Designing a minibinder against nucleoside triphosphate pyrophosphohydrolase

Target sequence: MTAKETMYKAINTYGVENQMIKTVEELSELSQALCKSLIRLNYTKEKISLEDDLKSVDNIFEEMADVEIMLEQCKIMFQCDKEVNK

Starting binder sequence: SSVARQLRLLMRRLRIQYLLGYIPKAVTFHVAQTGRDARRKIIDEGEDPDEVRAAARAEIRSIIAQGKRKYAEAQAELAETERELAQ

The predicted pose of the binder on its target:
């Protein structure tokens, strides 16, 4: 194995791990956004403003978009890993 | 990347389309809640009816105005997003 091949494998491995960590982060942020939107229990007992209501919805969609983009990047990265093993 | 850019635009459009439907429903809900809270303050908590009704009317006007502004902002953002997708 050449030094170039060793370097590319190390970069690819590190990039995959970093991508997986980022994906877990985005999933966690989406989970947090969903938990915050369960504030509907507070709607029955504690009032929130229209502004905060709309921000909660907006935040859910922002995190959904981030997750969708991360999953697409993961699909590309794992397909590249399969081709490297050929 | 071009794929990532297009995905961001498609997700932005989806968000805006949902908000355009959600905003009127949220306004309706918050107006109704303001009315229920006003009735509770008068009946259950003994607050002055004239003061409570005046505050509730002001809050309702504010909710409706904010909803109209947010709806117009979403419409403008949708038009911009569709222009970007058409490129």

The site on the target, nucleoside triphosphate pyrophosphohydrolase, is largely helical. Its hydrophobic residues L50, L54, V57, F61, M64 and I69 lie among acidic ones such as D53, D58 and E68, with K47 and I48 on an adjoining loop. The 87-residue binder starts with its first helix along this surface and a few supporting contacts from its second. Every structure and effect described here is a prediction, with no input from binding experiments.

Problem: The starting design is the current lead. What does A26D, which puts an acid in the binder's first helix, do to it?

Solution: Predicted binding is much weaker. Binder A26 only grazes target L50, D53 and L54, and with aspartate there the binder cannot be placed reliably. A negative charge probably fits poorly between two leucines and another acid.

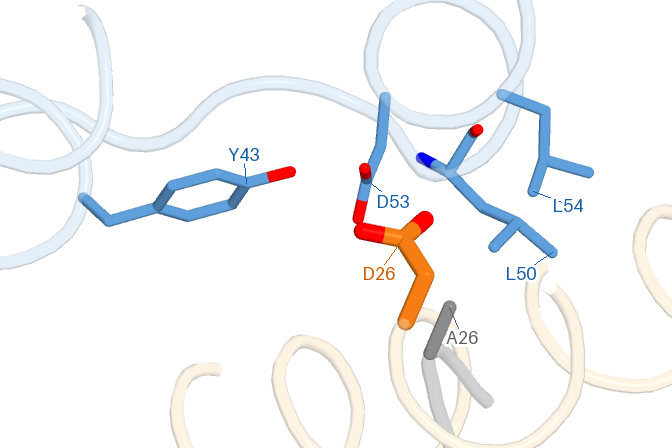
A26D is overlaid on the earlier pose near target L50, D53 and L54, with the old side chain gray, the new one orange and target residues blue. Dashes in these pictures mark polar contacts in a single prediction; the description keeps to bonds found in a majority of the models.

Problem: How does R15L/Y18F/L19F/E59D, spanning both binder helices, compare with the starting design?

Solution: It is far inferior by the score. In the current lead, binder R15 and E59 form salt bridges to target D58 and K47 respectively, while R15, Y18 and L19 together cover target V57 and F61. The variant has no dependable pose. Lost charge pairing may contribute, but no one substitution can be blamed.

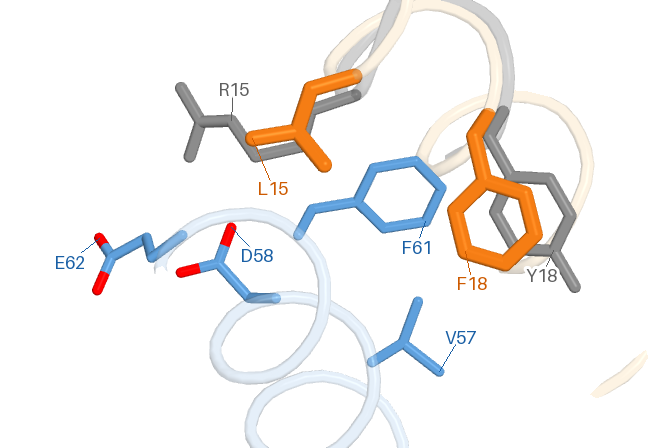
Y18F and R15L are laid onto the earlier pose beside target V57, D58, F61 and E62.

Problem: What follows from R15I/L19F, both in the first helix?

Solution: The pair is expected to hurt greatly, and no convincing complex emerges. Isoleucine cannot reproduce the salt bridge from binder R15 to target D58, and phenylalanine may crowd target V57, where L19 rests. This design and the previous one both remove R15 and add F19, so those explanations remain entangled.

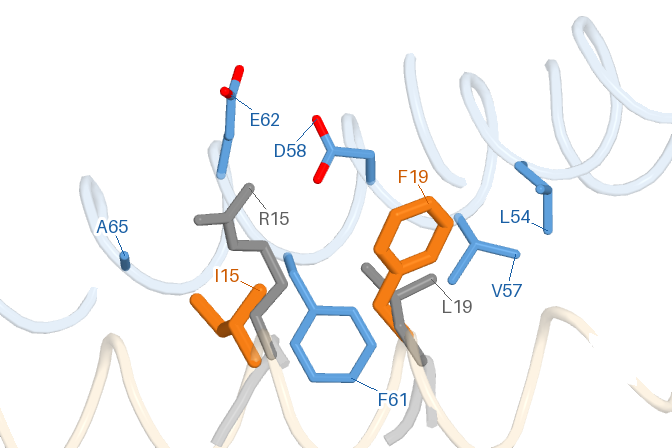
R15I/L19F is superimposed on the earlier pose near target V57, D58 and F61.

Problem: A26S/F29V adds a hydroxyl and removes an aromatic ring in the first helix. How does it fare?

Solution: It is predicted to be harmful, leaving the binder's placement uncertain. Binder F29 has no consistent target contact, while A26 sits close to target L50, D53 and L54. Together with A26D, this suggests that position 26 prefers a small nonpolar side chain, although F29V may also matter.

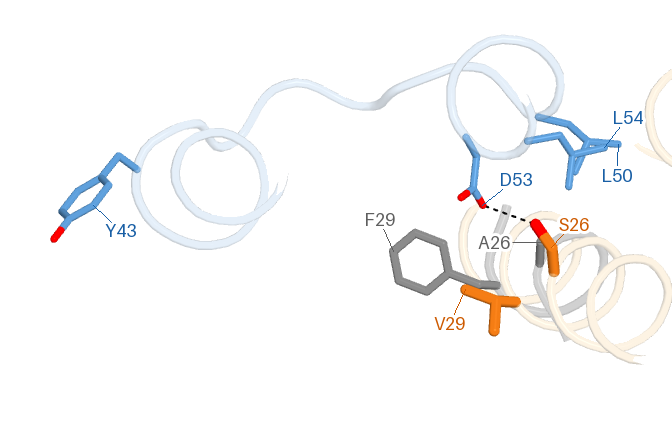
A26S/F29V is shown with target Y43, L50, D53 and L54.

Problem: What is the effect of Q6H/F29Y/H30E/R40S, spread along the first helix?

Solution: Predicted binding is stronger, and this design becomes the current lead. The binder shifts toward the start of the target chain. Its H6 meets target M1 and T6, whereas Q6 had no regular partner. Binder V3 gains target K9 and A10, and binder S1 hydrogen-bonds to target Y14. In exchange, binder L7, R8 and M11 leave target E72, I69 and A65 respectively.

Binder positions 29 and 40 make no lasting contact before or after. H30E gives up packing and a hydrogen bond, and puts a negative charge near target D53. The new contacts plausibly outweigh that cost, but the gain belongs to the whole set.

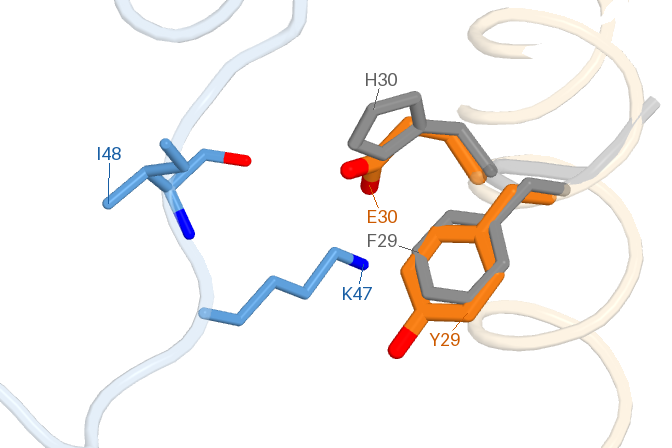
H30E and F29Y appear near target K47 and I48, with the old binder laid onto the new pose.

Problem: On this new background, what does shortening a first-helix leucine with L7A do?

Solution: It is expected to reduce affinity sharply. Binder L7 lies against target T6, and the alanine variant finds no reliable pose. The leucine's nonpolar bulk probably helps seat this end of the helix.

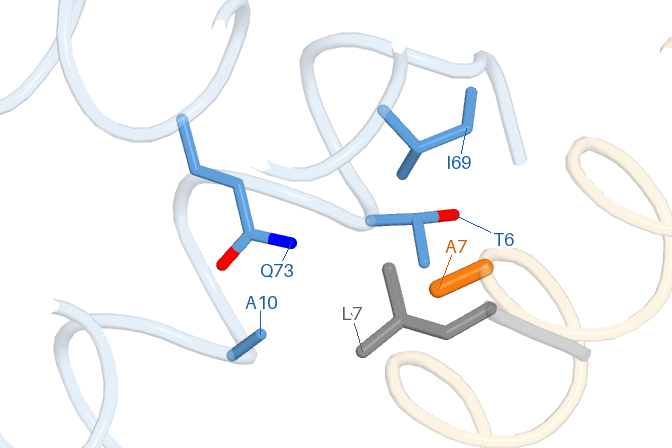
L7A is overlaid on the earlier pose among target T6, A10, I69 and Q73.

Problem: Y18W enlarges an aromatic side chain midway along the first helix. What happens?

Solution: The design is far inferior by the score. Binder Y18 fits against target F61, M64 and A65 and hydrogen-bonds to E68. With tryptophan, no trustworthy arrangement is found, perhaps because the double ring is too large for that space.

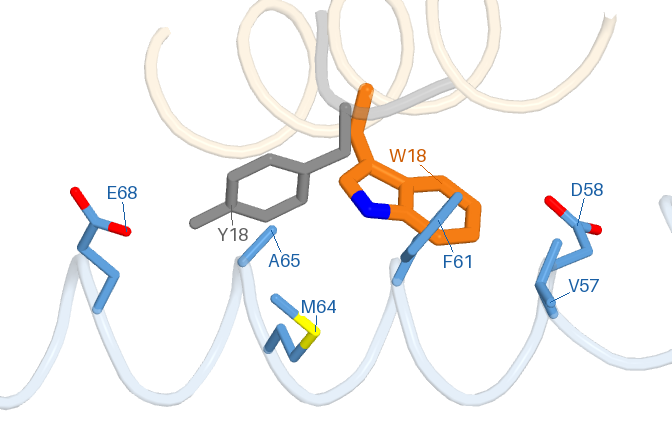
Y18W is placed on the earlier pose beside target F61, M64, A65 and E68.

Problem: How does the current lead respond to M11R/L19M in its first helix?

Solution: Predicted binding is much stronger, and both substitutions are carried forward. Binder M11 touched target D66, I69 and M70. R11 gives up M70 but keeps the others and forms a salt bridge with D66, its long stem and charged tip suiting this mixed surface.

Binder L19 reached only target F61, whereas the flexible M19 also reaches L54 and D58. Binder L14 gains target I69, and the bond from binder S1 to target Y14 disappears. Either substitution, or both, could account for the improvement.

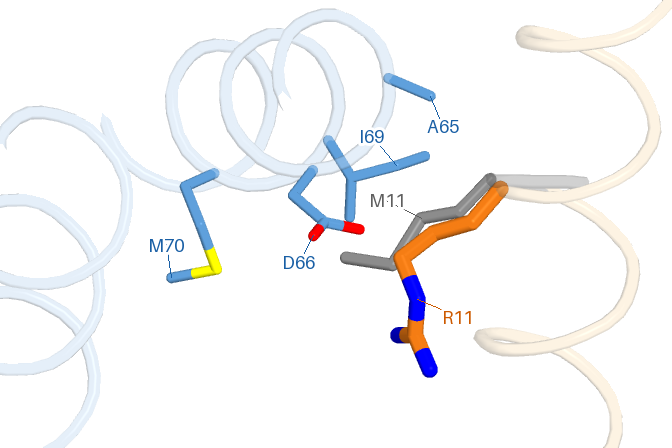
M11R is shown with target A65, D66, I69 and M70.

Problem: What comes of T34H, which introduces a ring late in the first helix?

Solution: It is predicted to be very harmful. Binder T34 hydrogen-bonds to K47 on the target's loop, and the histidine variant has no well-defined pose. The ring may be too bulky where threonine fits.

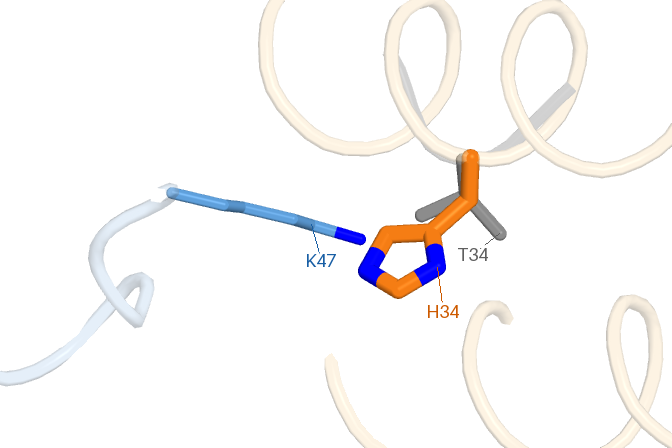
T34H is laid onto the earlier pose next to target K47.

Problem: How does V3A/L10K, near the binder's N-terminus, change the prediction?

Solution: It is expected to hurt badly, with no credible placement on the target. In the current lead, binder V3 contacts target K9 and A10, and binder L10 contacts target A3 and T6. Shrinking one hydrophobic side chain and charging the other probably undermines this patch, though their separate effects are unknown.

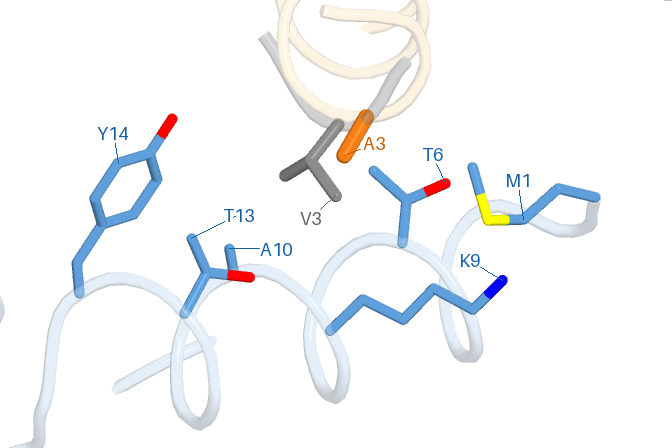
V3A is superimposed on the earlier pose near target T6, K9, A10 and T13.

Problem: R15K exchanges one positive side chain for another in the first helix. What is the result?

Solution: It is predicted to be harmless but no real gain, so the current lead keeps arginine. Lysine preserves the contacts with target F61 and E62 and adds a salt bridge to D58, which R15 makes in some other designs. Either long, basic residue appears to suit this acidic neighborhood.

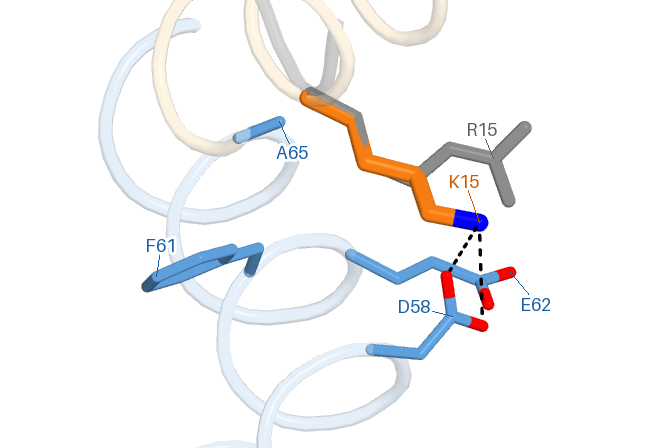
R15K is shown beside target D58, F61, E62 and A65.

Problem: Where does R11Q/R13F/Q33V/D37A, all in the first helix, stand against the current lead?

Solution: Predicted binding is far weaker, and the pose becomes uncertain. Binder R13 has no persistent target contact, and Q33 and D37 only brush target K47. Removing the salt bridge from binder R11 to target D66 is therefore a likely cause, although this design does not isolate it.

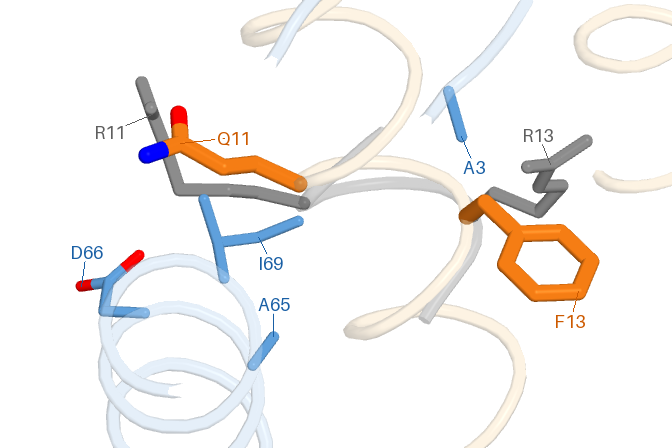
R11Q and R13F are overlaid on the earlier pose with target A3, A65, D66 and I69.

Problem: E30H returns a first-helix position to its starting residue. What does that do?

Solution: It is expected to enhance affinity and joins the current lead. Binder E30 sat near the like-charged target D53. H30 instead hydrogen-bonds to D53 and nestles against I48, L50 and D53, probably replacing repulsion with attraction. The earlier H30E thus seems to have been a cost carried by a beneficial set. The bond from binder T34 to target K47 is lost here, so that bond alone is unlikely to explain the T34H result.

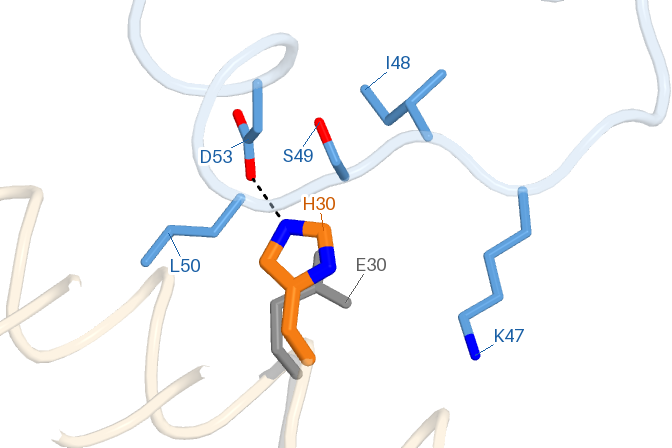
E30H is shown with target K47, I48, S49, L50 and D53.

Problem: What happens when Y18I replaces the mid-helix aromatic ring with a branched side chain?

Solution: Predicted binding is essentially unchanged, and Y18 stays. Isoleucine holds target F61 and M64 but loses A65 and the hydrogen bond to E68. Binder L14 also loses target I69, and binder M19 loses target L54. The contacts do not explain why this costs so little, but the tolerance supports size as the trouble with Y18W.

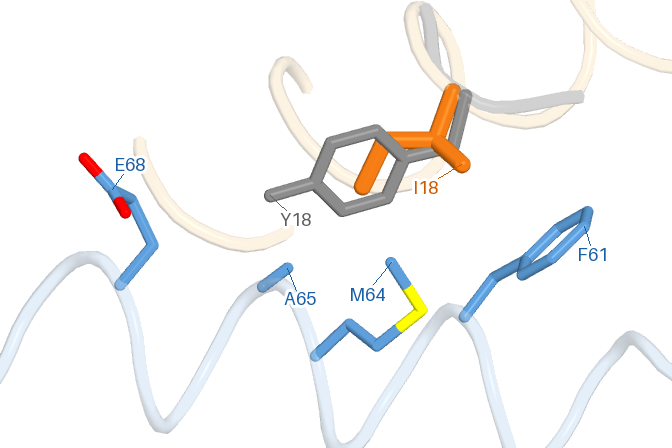
Y18I appears among target F61, M64, A65 and E68.

Problem: How does R15L/Y22W/D37E/G67I, involving both helices, compare with the current lead?

Solution: It is much inferior by the score. Binder L15 lies against target F61, E62 and A65 but lacks arginine's salt bridge to D58. Binder W22 keeps target V57 and F61 while losing tyrosine's contact with L54 and hydrogen bond to D53. Binder E37 preserves the salt bridge to target K47, and I67 loses glycine's faint contact with target L50. Binder M19 and H30 also stop packing against target D58 and D53 respectively. Poorer engagement of these acids may explain the combined loss.

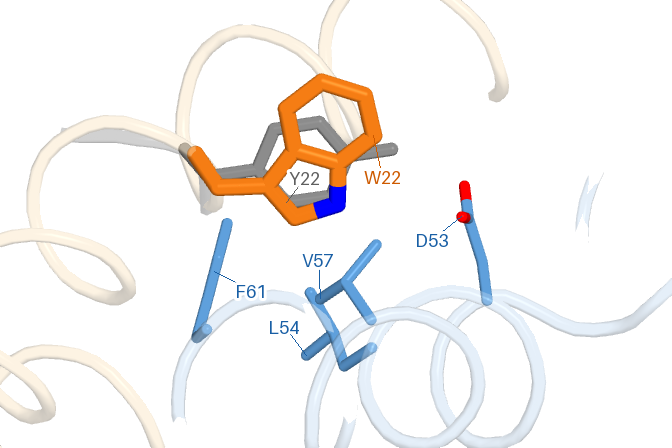
Y22W is shown against target D53, L54, V57 and F61.

Problem: What is predicted for R11Y/Y18P on the first helix's binding face?

Solution: The pair is expected to reduce affinity greatly. Binder Y11 hydrogen-bonds to target E62 and touches A65 and D66, but arginine's D66 salt bridge and I69 contact are gone. Of tyrosine's partners, binder P18 retains only target F61. Proline also tends to disrupt helices, so both substitutions may contribute.

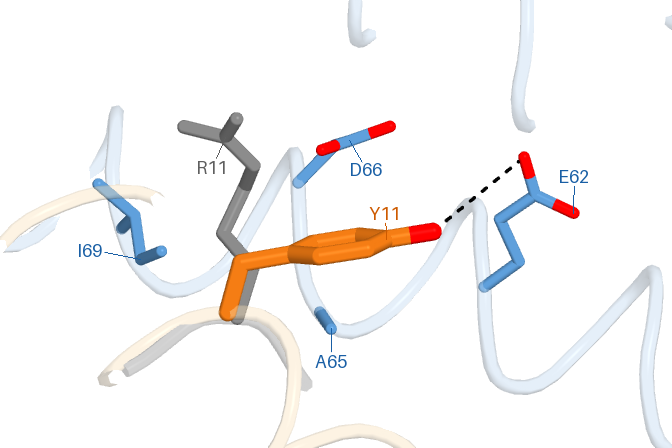
R11Y is shown near target E62, A65, D66 and I69.

Problem: How does V3I/R11Y, which enlarges the valine near the binder's N-terminus and leaves Y18 in place, turn out?

Solution: It is predicted to be strongly harmful. Binder I3 loses valine's hold on target K9 and A10, and Y11 lies on target M64 and A65 instead of D66 and I69. The pose shifts, pulling binder H6 and L7 off the target's N-terminal region. Binder L7, R8 and Y18 regain their starting contacts with target E72, I69 and V57 respectively. Every design replacing R11 fares poorly, which suggests its salt bridge matters, though each carries other substitutions.

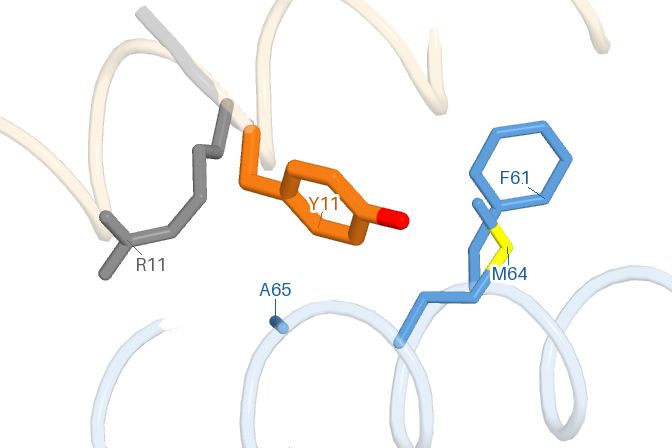
R11Y appears near target F61, M64 and A65, with the old binder laid onto the new pose.

The best design overall carries Q6H/M11R/L19M/F29Y/R40S. It is far superior to the start by the score, and its interface is predicted with confidence.

Final binder sequence: SSVARHLRLLRRRLRIQYMLGYIPKAVTYHVAQTGRDARSKIIDEGEDPDEVRAAARAEIRSIIAQGKRKYAEAQAELAETERELAQ

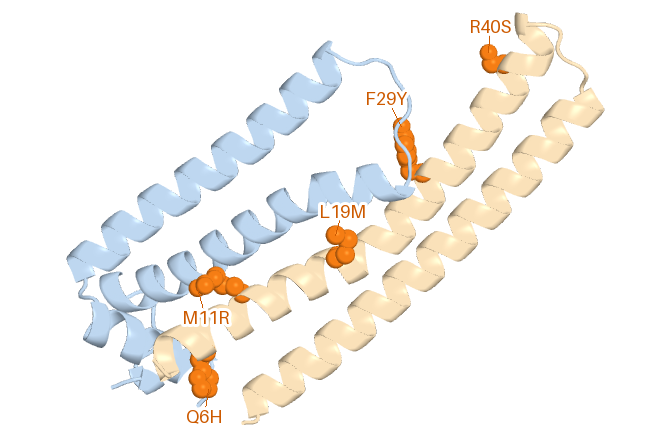
The final complex has the target in pale blue and the binder in pale orange, with side chains that differ from the start as orange spheres.

The predictions favor a long binder helix that covers the target's hydrophobic strip and pairs with the acids beside it. At one end, binder V3, H6, L7 and L10 engage the target's N-terminal region, with position 7 needing more bulk than alanine offers. In the middle, the favored residues are arginine at 11 for target D66, arginine or lysine at 15 for target D58, and L14, M19 and either tyrosine or isoleucine at 18 for nonpolar packing. Farther along, binder Y22 and H30 hydrogen-bond to target D53, and D37 pairs with target K47. Binder I23, V27, Q66 and K70 complete the cover over target L50 and L54.

The predictions disfavor acids at binder positions 26 and 30, tryptophan at 18 and histidine at 34. Less certainly, because the evidence comes from combined substitutions, they also argue against removing the positive charge at 11 or 15, replacing V3, L10 or Y22, and putting proline in the binding helix.